Minibinder design against a BFN domain-containing protein

Target (a BFN domain-containing protein, possibly just one domain of it): MQASIDAVRVAGTPEGPVPVVVLAVEGESDVVPIFIGFSEATSIARGLEAEDIGRPLTHDLLLDVMEELGSRIDRIVVTGIEERDDGQGGTYIADIHLQTPRGETIIDARPSDSLALAARTNAAIEITEDVFEDSRDDSEKFDELEDIRNVSGEL

Starting binder: GRSMTEEEMLEFLRAPSKSIDLRKLKKVIKALMENGISEELKEAFREFFKPYPSLAEEFLEEIEEAQ

Predicted complex (target, then binder):
Amino acid sequence: MQASIDAVRVAGTPEGPVPVVVLAVEGESDVVPIFIGFSEATSIARGLEAEDIGRPLTHDLLLDVMEELGSRIDRIVVTGIEERDDGQGGTYIADIHLQTPRGETIIDARPSDSLALAARTNAAIEITEDVFEDSRDDSEKFDELEDIRNVSGEL
Amino acid sequence: GRSMTEEEMLEFLRAPSKSIDLRKLKKVIKALMENGISEELKEAFREFFKPYPSLAEEFLEEIEEAQ
């Protein structure tokens, strides 16, 4: 299923604010929310704005390396569930589809990293039907949330 | 211009850095593609790209194929 980054927002919870990337899915009214950390969410938001001001090892540096190697991102696909780093349950993963001098290759990455890279390029963003069915939610829950760019500017 | 030496590349990849010189990074990648990559340089490269291990291995594969 084709998707796009609709927004990067901050949800208020009893434990404090939690960033969320909202994926719009083509032909669907429901969205896929992906809850992530603040640094990851900020990187995705900055990629959407096409802003980059000298920083540590970042998604911009990864794209520079890819360019130097003659590689580019064709698309990313948010796929099913894989084991979590802490070994409890599953978490979403993404596949990065690269065009390289050796041909096409697919590498695993976190959805946050893949979306941050896709936000900086013209790469297509896809999700699998299984991810959509498992994670779909009402877009209205997210439409009134504060955009992270408004919150991070205060932080 | 001259290619970076292995010692210069190791120094760059191993530096405790909060700010990465993009021009030097590109020179390192180009030198690795032109001259090949030693096992010591591979280890340093993996540590440099440690937050992105799958990308690091993909980059190393592309560098080795350029030989």

Every structure and outcome here is computed, and nothing has been measured.

Step 1. The p.Lys30Arg/p.Glu65Phe variant is a keeper, predicted to bind better than the starting design. In binder helix 2, Lys30 only grazes target Glu68, whereas Arg30 forms a salt bridge with it. In helix 4, Glu65 lies against target Arg102, and Phe65 covers Pro101 as well, a flat surface suited to a ring. Either mutation may help, and both enter the incumbent, the best design so far.

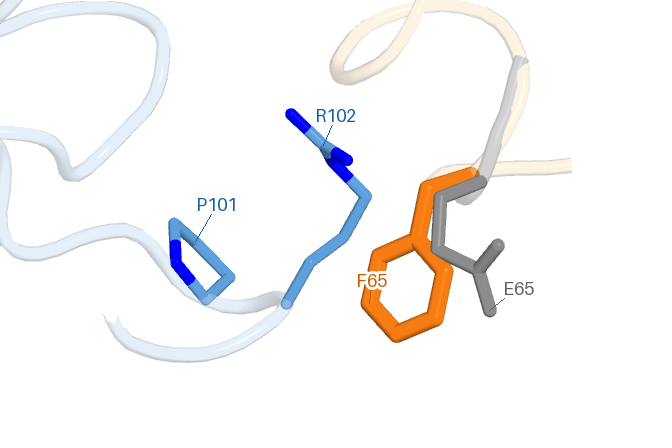
p.Glu65Phe beside target Pro101 and Arg102, with the old side chain gray, the new one orange and target residues blue. The close-ups each come from a single predicted structure, whose polar contacts are dashed; the text goes by what most predictions agree on, which may be fewer bonds.

Step 2. As long as p.Ser17Pro/p.Phe65Glu is included, the binder is expected to underperform the incumbent. Loop residue 17 gives up a faint touch on target Pro56, and restoring Glu65 uncovers target Pro101. Losing the ring is a plausible cause, though proline may also disturb the binder's loop. Neither mutation is kept.

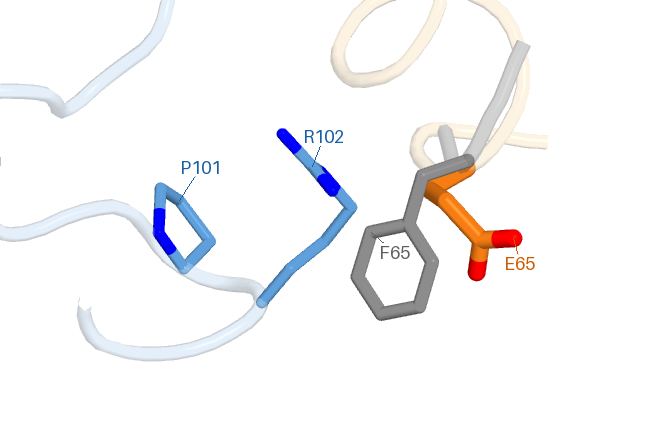
p.Phe65Glu beside target Pro101 and Arg102.

Step 3. Introducing p.Phe48Tyr/p.Ile63Ser produces looser predicted binding than the incumbent's. Both sites are peripheral: residue 48, in helix 3, shifts from brushing target Leu57 to brushing Leu61, and residue 63 still just reaches target Leu69. Binder Phe49 and Pro51 lose hold of target Leu57, so the added polarity may act indirectly, by unsettling the binder's helices.

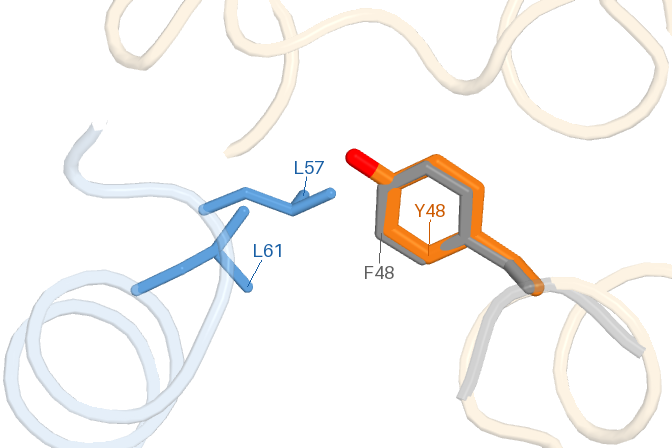
p.Phe48Tyr beside target Leu57 and Leu61.

Step 4. The p.Ser19Asp/p.Leu22Pro/p.Glu62Ile variant is a keeper, with stronger predicted binding. Asp19 brings a negative charge to the edge of target Arg55, and Pro22 retains target Leu61 while leaving Asp64. In helix 4, Ile62 gives up glutamate's salt bridge to target Arg102 but nestles among Leu69, Thr100, Pro101 and Arg102. That partly nonpolar site may suit a hydrocarbon better than a charge, although no mutation is tested alone. All three join the incumbent.

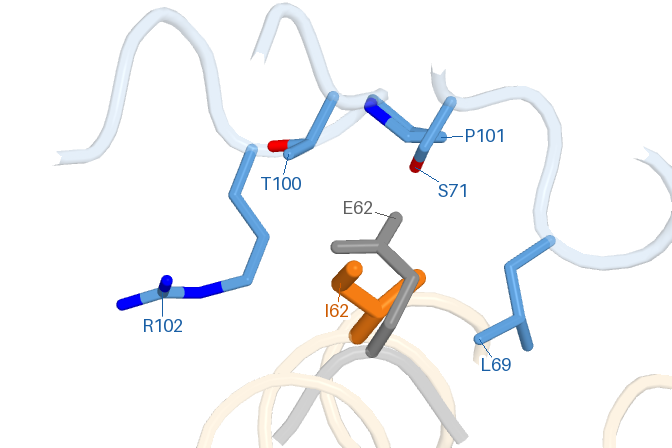
p.Glu62Ile among target Leu69, Thr100, Pro101 and Arg102.

Step 5. With p.Leu25Glu/p.Lys26Arg/p.Ile62Val included, the binder is expected to trail the incumbent. Arg26 extends lysine's salt bridging from target Asp64 to Glu67 and Glu68, and Val62 keeps isoleucine's partners. The likeliest liability is Glu25 in helix 2, which replaces leucine with a charge against the hydrophobic target Leu61 and Val65, close to the like-charged Asp64.

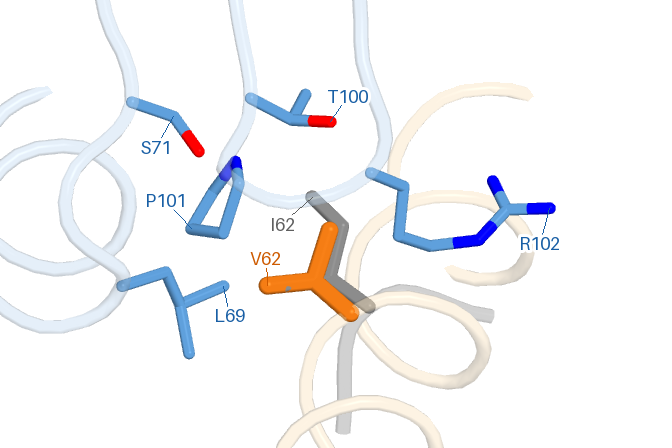
p.Ile62Val among target Leu69, Thr100, Pro101 and Arg102.

Step 6. Compared with the incumbent, p.Asp19Asn/p.Met33Lys/p.Tyr52Trp gives about equivalent predicted binding. Asn19 moves from target Arg55 to Gly54. Lys33 keeps methionine's contact with target Leu69 and hydrogen bonds to the Glu68 backbone. In the loop before helix 4, Trp52 retains target Leu57, Leu62 and Asp113, adding Thr58 and a hydrogen bond to Asp113. The extra contacts bring no clear benefit, and the incumbent stays.

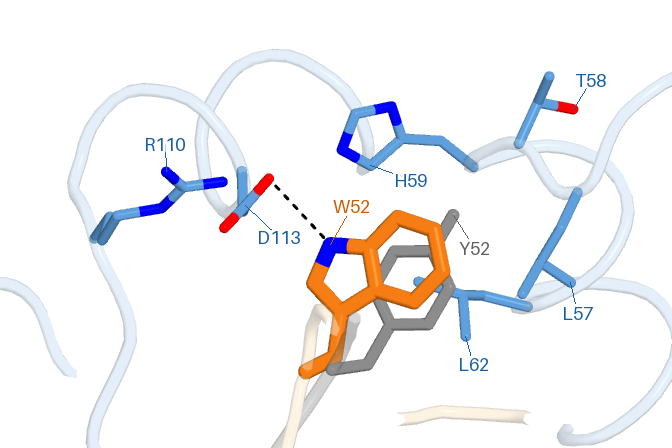
p.Tyr52Trp beside target Leu57, Thr58, Leu62 and Asp113.

Step 7. The p.Tyr52Phe/p.Phe65Glu variant is dropped, as it is predicted to bind worse. Phe52 meets the same target residues as tyrosine, while Glu65 again leaves target Pro101 bare. Nearby, binder Glu58 loses its hydrogen bond to target Thr105, and binder Ile62 slips off target Arg102. The ring at 65 may help seat this end of helix 4.

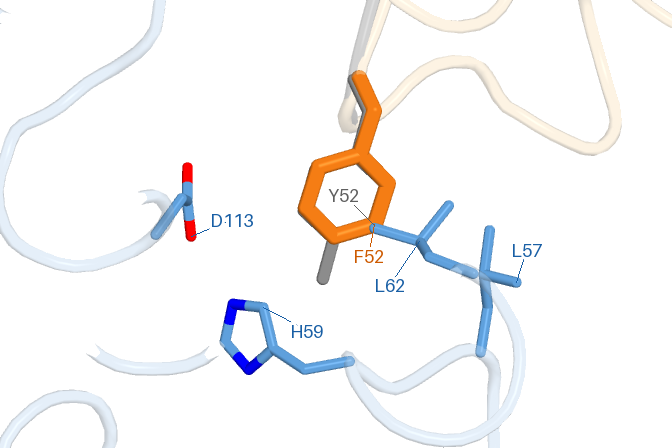
p.Tyr52Phe beside target Leu57, Leu62 and Asp113.

Step 8. As long as it carries p.Met33Arg/p.Phe65Glu, the binder is expected to fall short of the incumbent. Arg33, like lysine before it, stays on target Leu69 and bonds to the Glu68 backbone. Glu65 now forms a salt bridge with target Arg102 but still misses Pro101. The ion pair, probably weakened by water, seems a poor substitute for the ring.

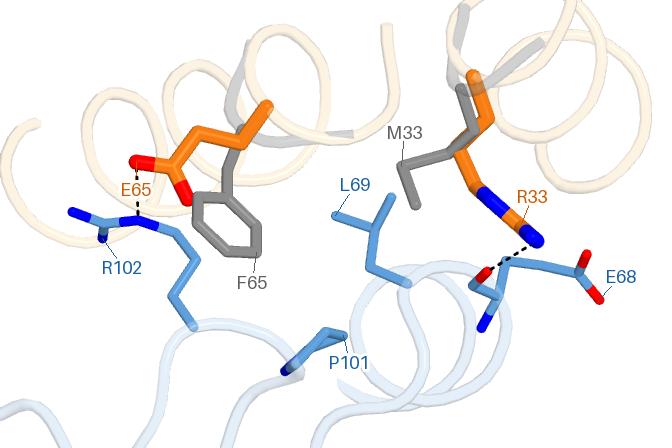
p.Phe65Glu and p.Met33Arg with target Glu68, Leu69, Pro101 and Arg102.

Step 9. Placing p.Asp19Tyr/p.Glu58Trp/p.Phe65Leu in the binder produces far looser predicted binding. Tyr19 rests on target Arg55 and Pro56, and Leu65 keeps target Arg102 but loses Pro101. Trp58 spreads toward target Ser71, Leu98 and Thr100, sacrificing glutamate's salt bridge to Arg102 and hydrogen bond to Thr105. Its bulk may also dislodge helix 4, since binder Leu55, Glu61 and Ile62 all lose contacts.

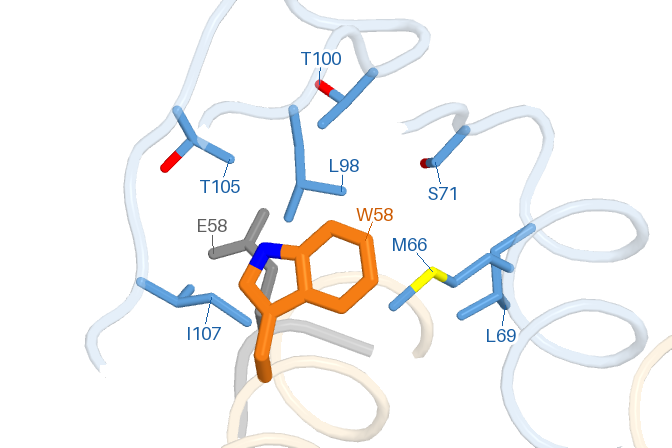
p.Glu58Trp among target Ser71, Leu98, Thr100, Thr105 and Ile107.

Step 10. The p.Tyr52Phe/p.Phe59Leu/p.Ile62Phe variant is a clear drop, predicted to bind much worse. Phe52 trades target Leu57 for His59, the smaller Leu59 no longer reaches target Val65, and Phe62 loses target Thr100. Binder Pro22 and Leu25 also leave target Leu61, suggesting that the reshaped helix 4 disturbs the fit across the hydrophobic core of the interface.

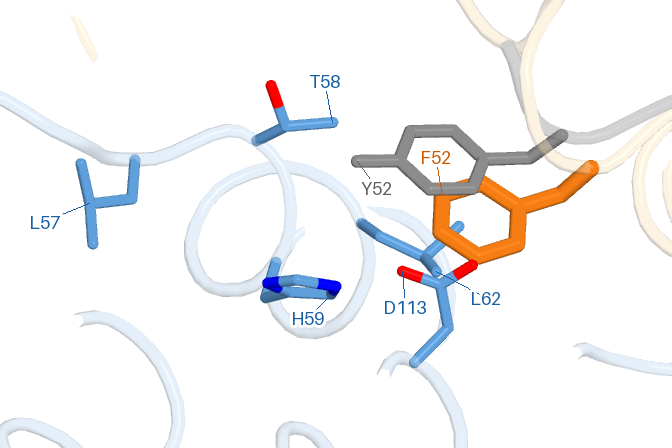
p.Tyr52Phe beside target Leu57, His59, Leu62 and Asp113.

Step 11. With p.Asp19Gln/p.Ile62Trp/p.Phe65Tyr included, the binder is expected to lag far behind the incumbent. Gln19 gains a hydrogen bond to the backbone of target Arg55. Trp62 turns from target Pro101 and Arg102 toward Ser71 and Leu98, and Tyr65 keeps only target Arg102, so neither covers Pro101. Together with step 10, this suggests that rings fit poorly at binder position 62.

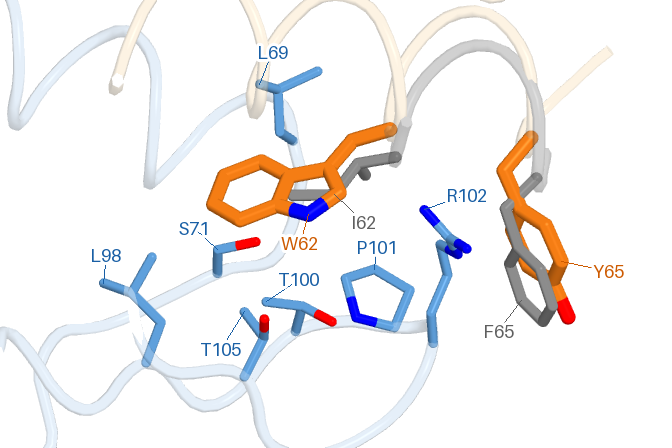
p.Ile62Trp and p.Phe65Tyr with target Leu69, Ser71, Leu98, Pro101 and Arg102.

Step 12. Against the incumbent, p.Tyr52Phe/p.Ser54Lys produces much the same predicted binding. Phe52 keeps tyrosine's partners and adds target His59. Early in helix 4, Lys54 turns serine's glancing contact with target Asp108 into a salt bridge. Unless the effects cancel, the hydroxyl at 52 is dispensable and the new ion pair adds little. The incumbent is unchanged.

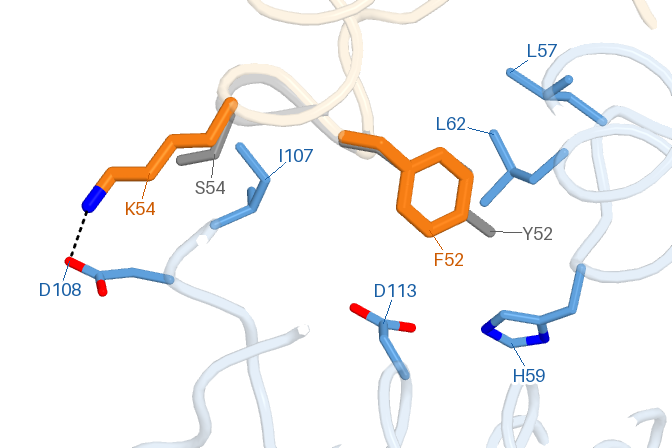
p.Tyr52Phe and p.Ser54Lys with target Leu57, His59, Leu62, Asp108 and Asp113.

Step 13. The p.Pro22Asp/p.Ser54Asn/p.Glu58His variant is dropped for weaker predicted binding. Asp22 abandons target Leu61 and sits near Asp64, where like charges probably repel. His58 touches target Leu98, Thr100 and Ile107 but lacks glutamate's bonds to Arg102 and Thr105. A new hydrogen bond from Asn54 to the backbone of target Asp108 apparently cannot compensate.

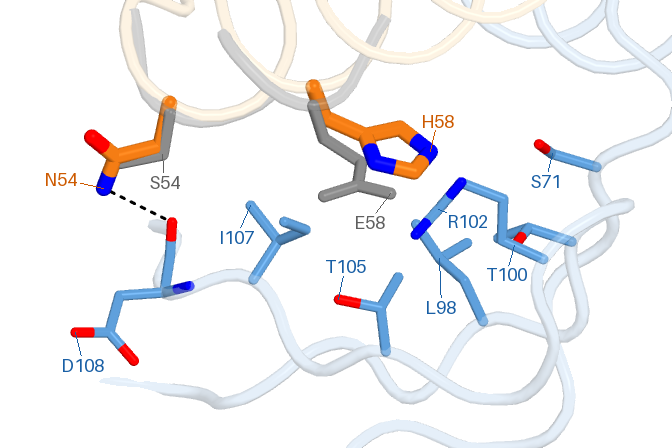
p.Glu58His and p.Ser54Asn with target Leu98, Arg102, Thr105, Ile107 and Asp108.

Step 14. As long as p.Ile20Ala/p.Met33Arg is included, the binder is expected to track the incumbent closely. Loop residue Ile20 lies across target Pro56, Leu57 and Leu61, with a backbone hydrogen bond to Arg55, whereas Ala20 merely skims Leu61. Arg33 again bonds to the backbone of target Glu68, which may offset the loss, but the contacts do not really explain the tie. Neither mutation is adopted.

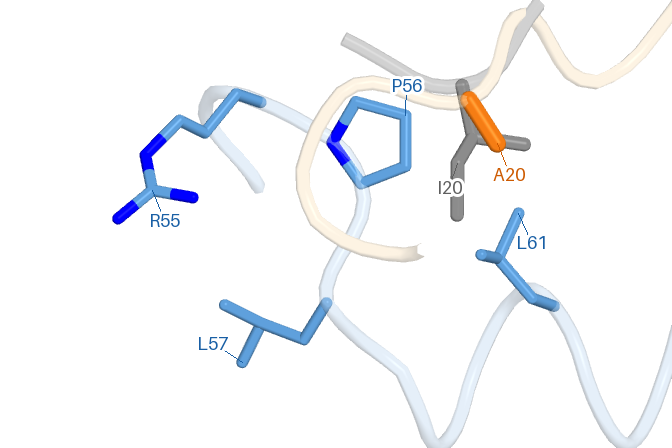
p.Ile20Ala beside target Arg55, Pro56, Leu57 and Leu61.

Step 15. Adding p.Leu25Ala/p.Lys26Asn/p.Phe65Gly to the incumbent loosens predicted binding. Ala25 loses target Val65 and scarcely reaches Leu61, Asn26 forfeits the salt bridge to target Asp64, and Gly65 has no stable contact at all. Each mutation shortens or removes a side chain at the interface, so the cost may well be shared.

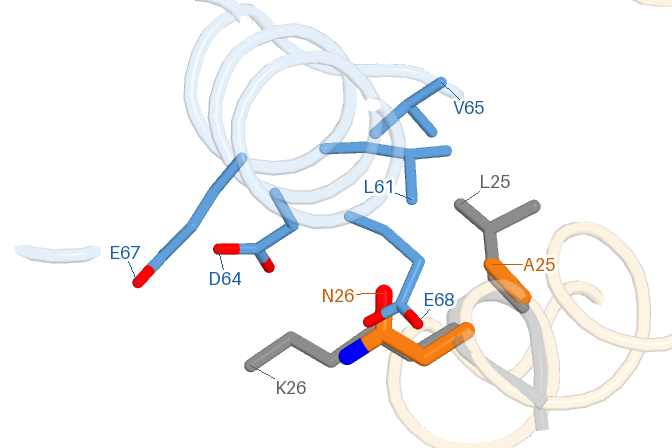
p.Lys26Asn and p.Leu25Ala with target Leu61, Asp64, Val65 and Glu68.

Step 16. The p.Phe49Tyr/p.Glu58Arg/p.Ile62Ala variant is dropped, with far worse predicted binding. It cannot be placed reliably on the target, so only the old contacts offer clues. Tyr49 would bring a hydroxyl to target Leu57, Leu62 and Val65. Arg58 would face target Arg102 with a like charge, and Ala62 would leave a gap beside target Leu69 and Pro101.

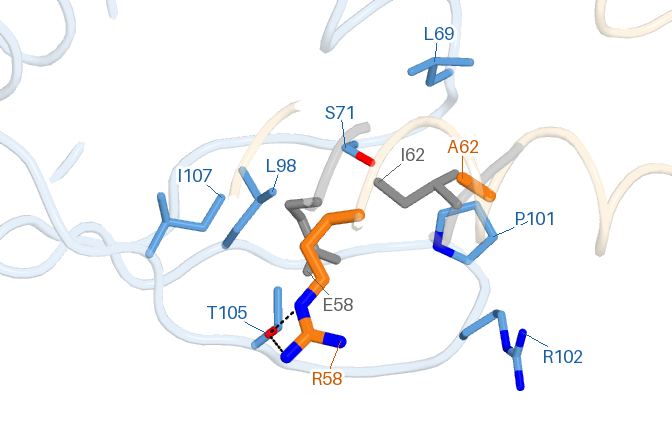
p.Glu58Arg and p.Ile62Ala with target Leu69, Pro101, Arg102 and Thr105.

Step 17. With p.Leu55Val/p.Ile62Met included, the binder is expected to underperform the incumbent. In helix 4, the shorter Val55 keeps target Ile107 but loses Met66. Met62 stays on target Leu69 and Thr100 but points toward Ser71, away from Pro101 and Arg102. Both mutations are hydrophobic, so shape and reach probably matter here.

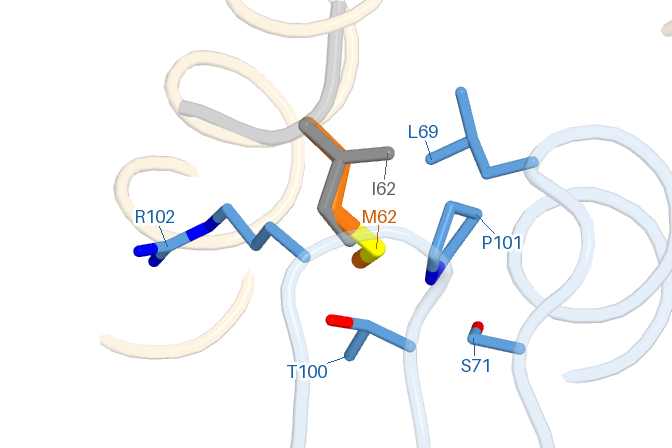
p.Ile62Met among target Leu69, Ser71, Thr100, Pro101 and Arg102.

Step 18. Relative to the incumbent, p.Ser17Ala/p.Lys26Gln/p.Phe65Arg produces looser predicted binding. Ala17 brushes target Pro56 just as serine does. Neutral Gln26 keeps target Glu68 but loses the salt bridge to Asp64. Arg65 leaves target Pro101 and puts a positive charge beside Arg102, which also loses its salt bridge with binder Glu58. Poorer charge matching at both sites is the likely explanation.

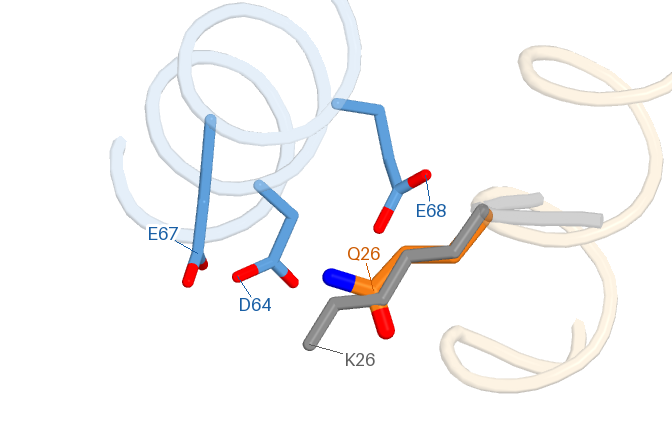
p.Lys26Gln beside target Asp64, Glu67 and Glu68.

Step 19. The p.Ile20Thr/p.Phe49Tyr/p.Leu55Val variant is dropped, being predicted to bind far worse. Again no trustworthy binding position emerges. Thr20 would add polarity beside target Leu57 and Leu61, and Val55 would shorten the reach toward target Met66. Suspicion falls mainly on Tyr49, shared with step 16, whose hydroxyl may be buried without a partner, but it is never tested alone.

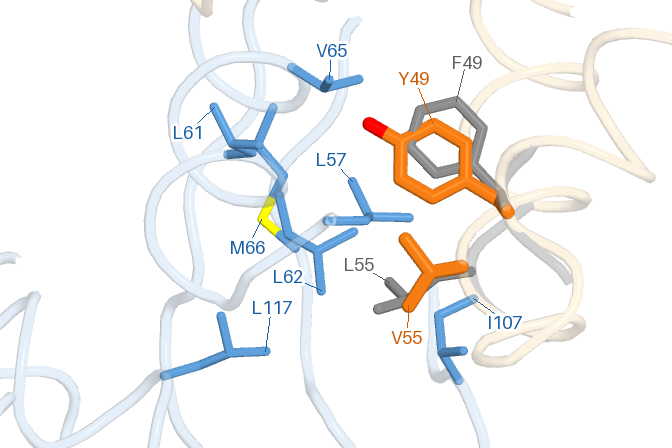
p.Leu55Val and p.Phe49Tyr laid onto the incumbent's pose, with target Leu57, Leu62, Val65, Met66 and Ile107.

The best design is the incumbent from step 4, carrying p.Ser19Asp/p.Leu22Pro/p.Lys30Arg/p.Glu62Ile/p.Glu65Phe. Its interface is modelled with confidence, and it is predicted to bind far better than the starting design.

Final binder: GRSMTEEEMLEFLRAPSKDIDPRKLKKVIRALMENGISEELKEAFREFFKPYPSLAEEFLEIIEFAQ

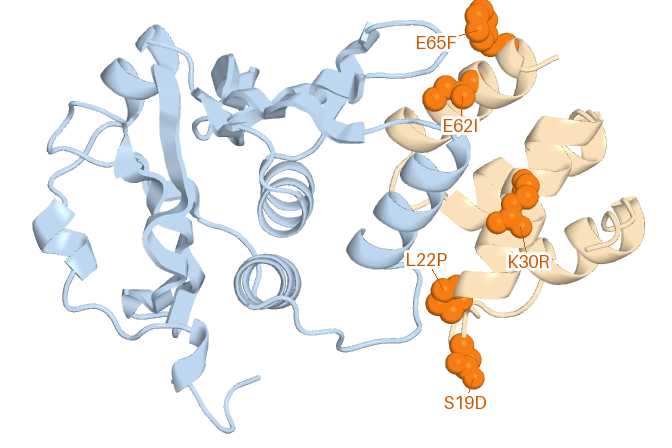
The final complex, with the target pale blue, the binder pale orange and side chains that differ from the start as orange spheres.

The predictions favor a closely fitted nonpolar face over target Leu57, Leu61, Leu62, Val65, Met66 and Leu69, supplied chiefly by binder Leu25, Ile29, Phe49, Leu55 and Phe59, with an aromatic ring at 52. At the target's Thr100 to Arg102 loop, they favor compact, branched Ile62 and the ring of Phe65, since every variant that replaces Phe65 fares worse. Around this core they favor complementary charges: binder Glu58 toward target Arg102 and Thr105, and binder Lys26 and Arg30 toward target Asp64 and Glu68. Binder positions 20, 33 and 54 appear more forgiving, and extra contacts alone promise little.

Because mutations always come in groups, the cautions are inferences too. The predictions argue against acids at binder positions 22 and 25 near target Asp64, positive charges facing target Arg102, rings at binder positions 58 and 62, shortened side chains in the hydrophobic core, and a hydroxyl on binder Phe49.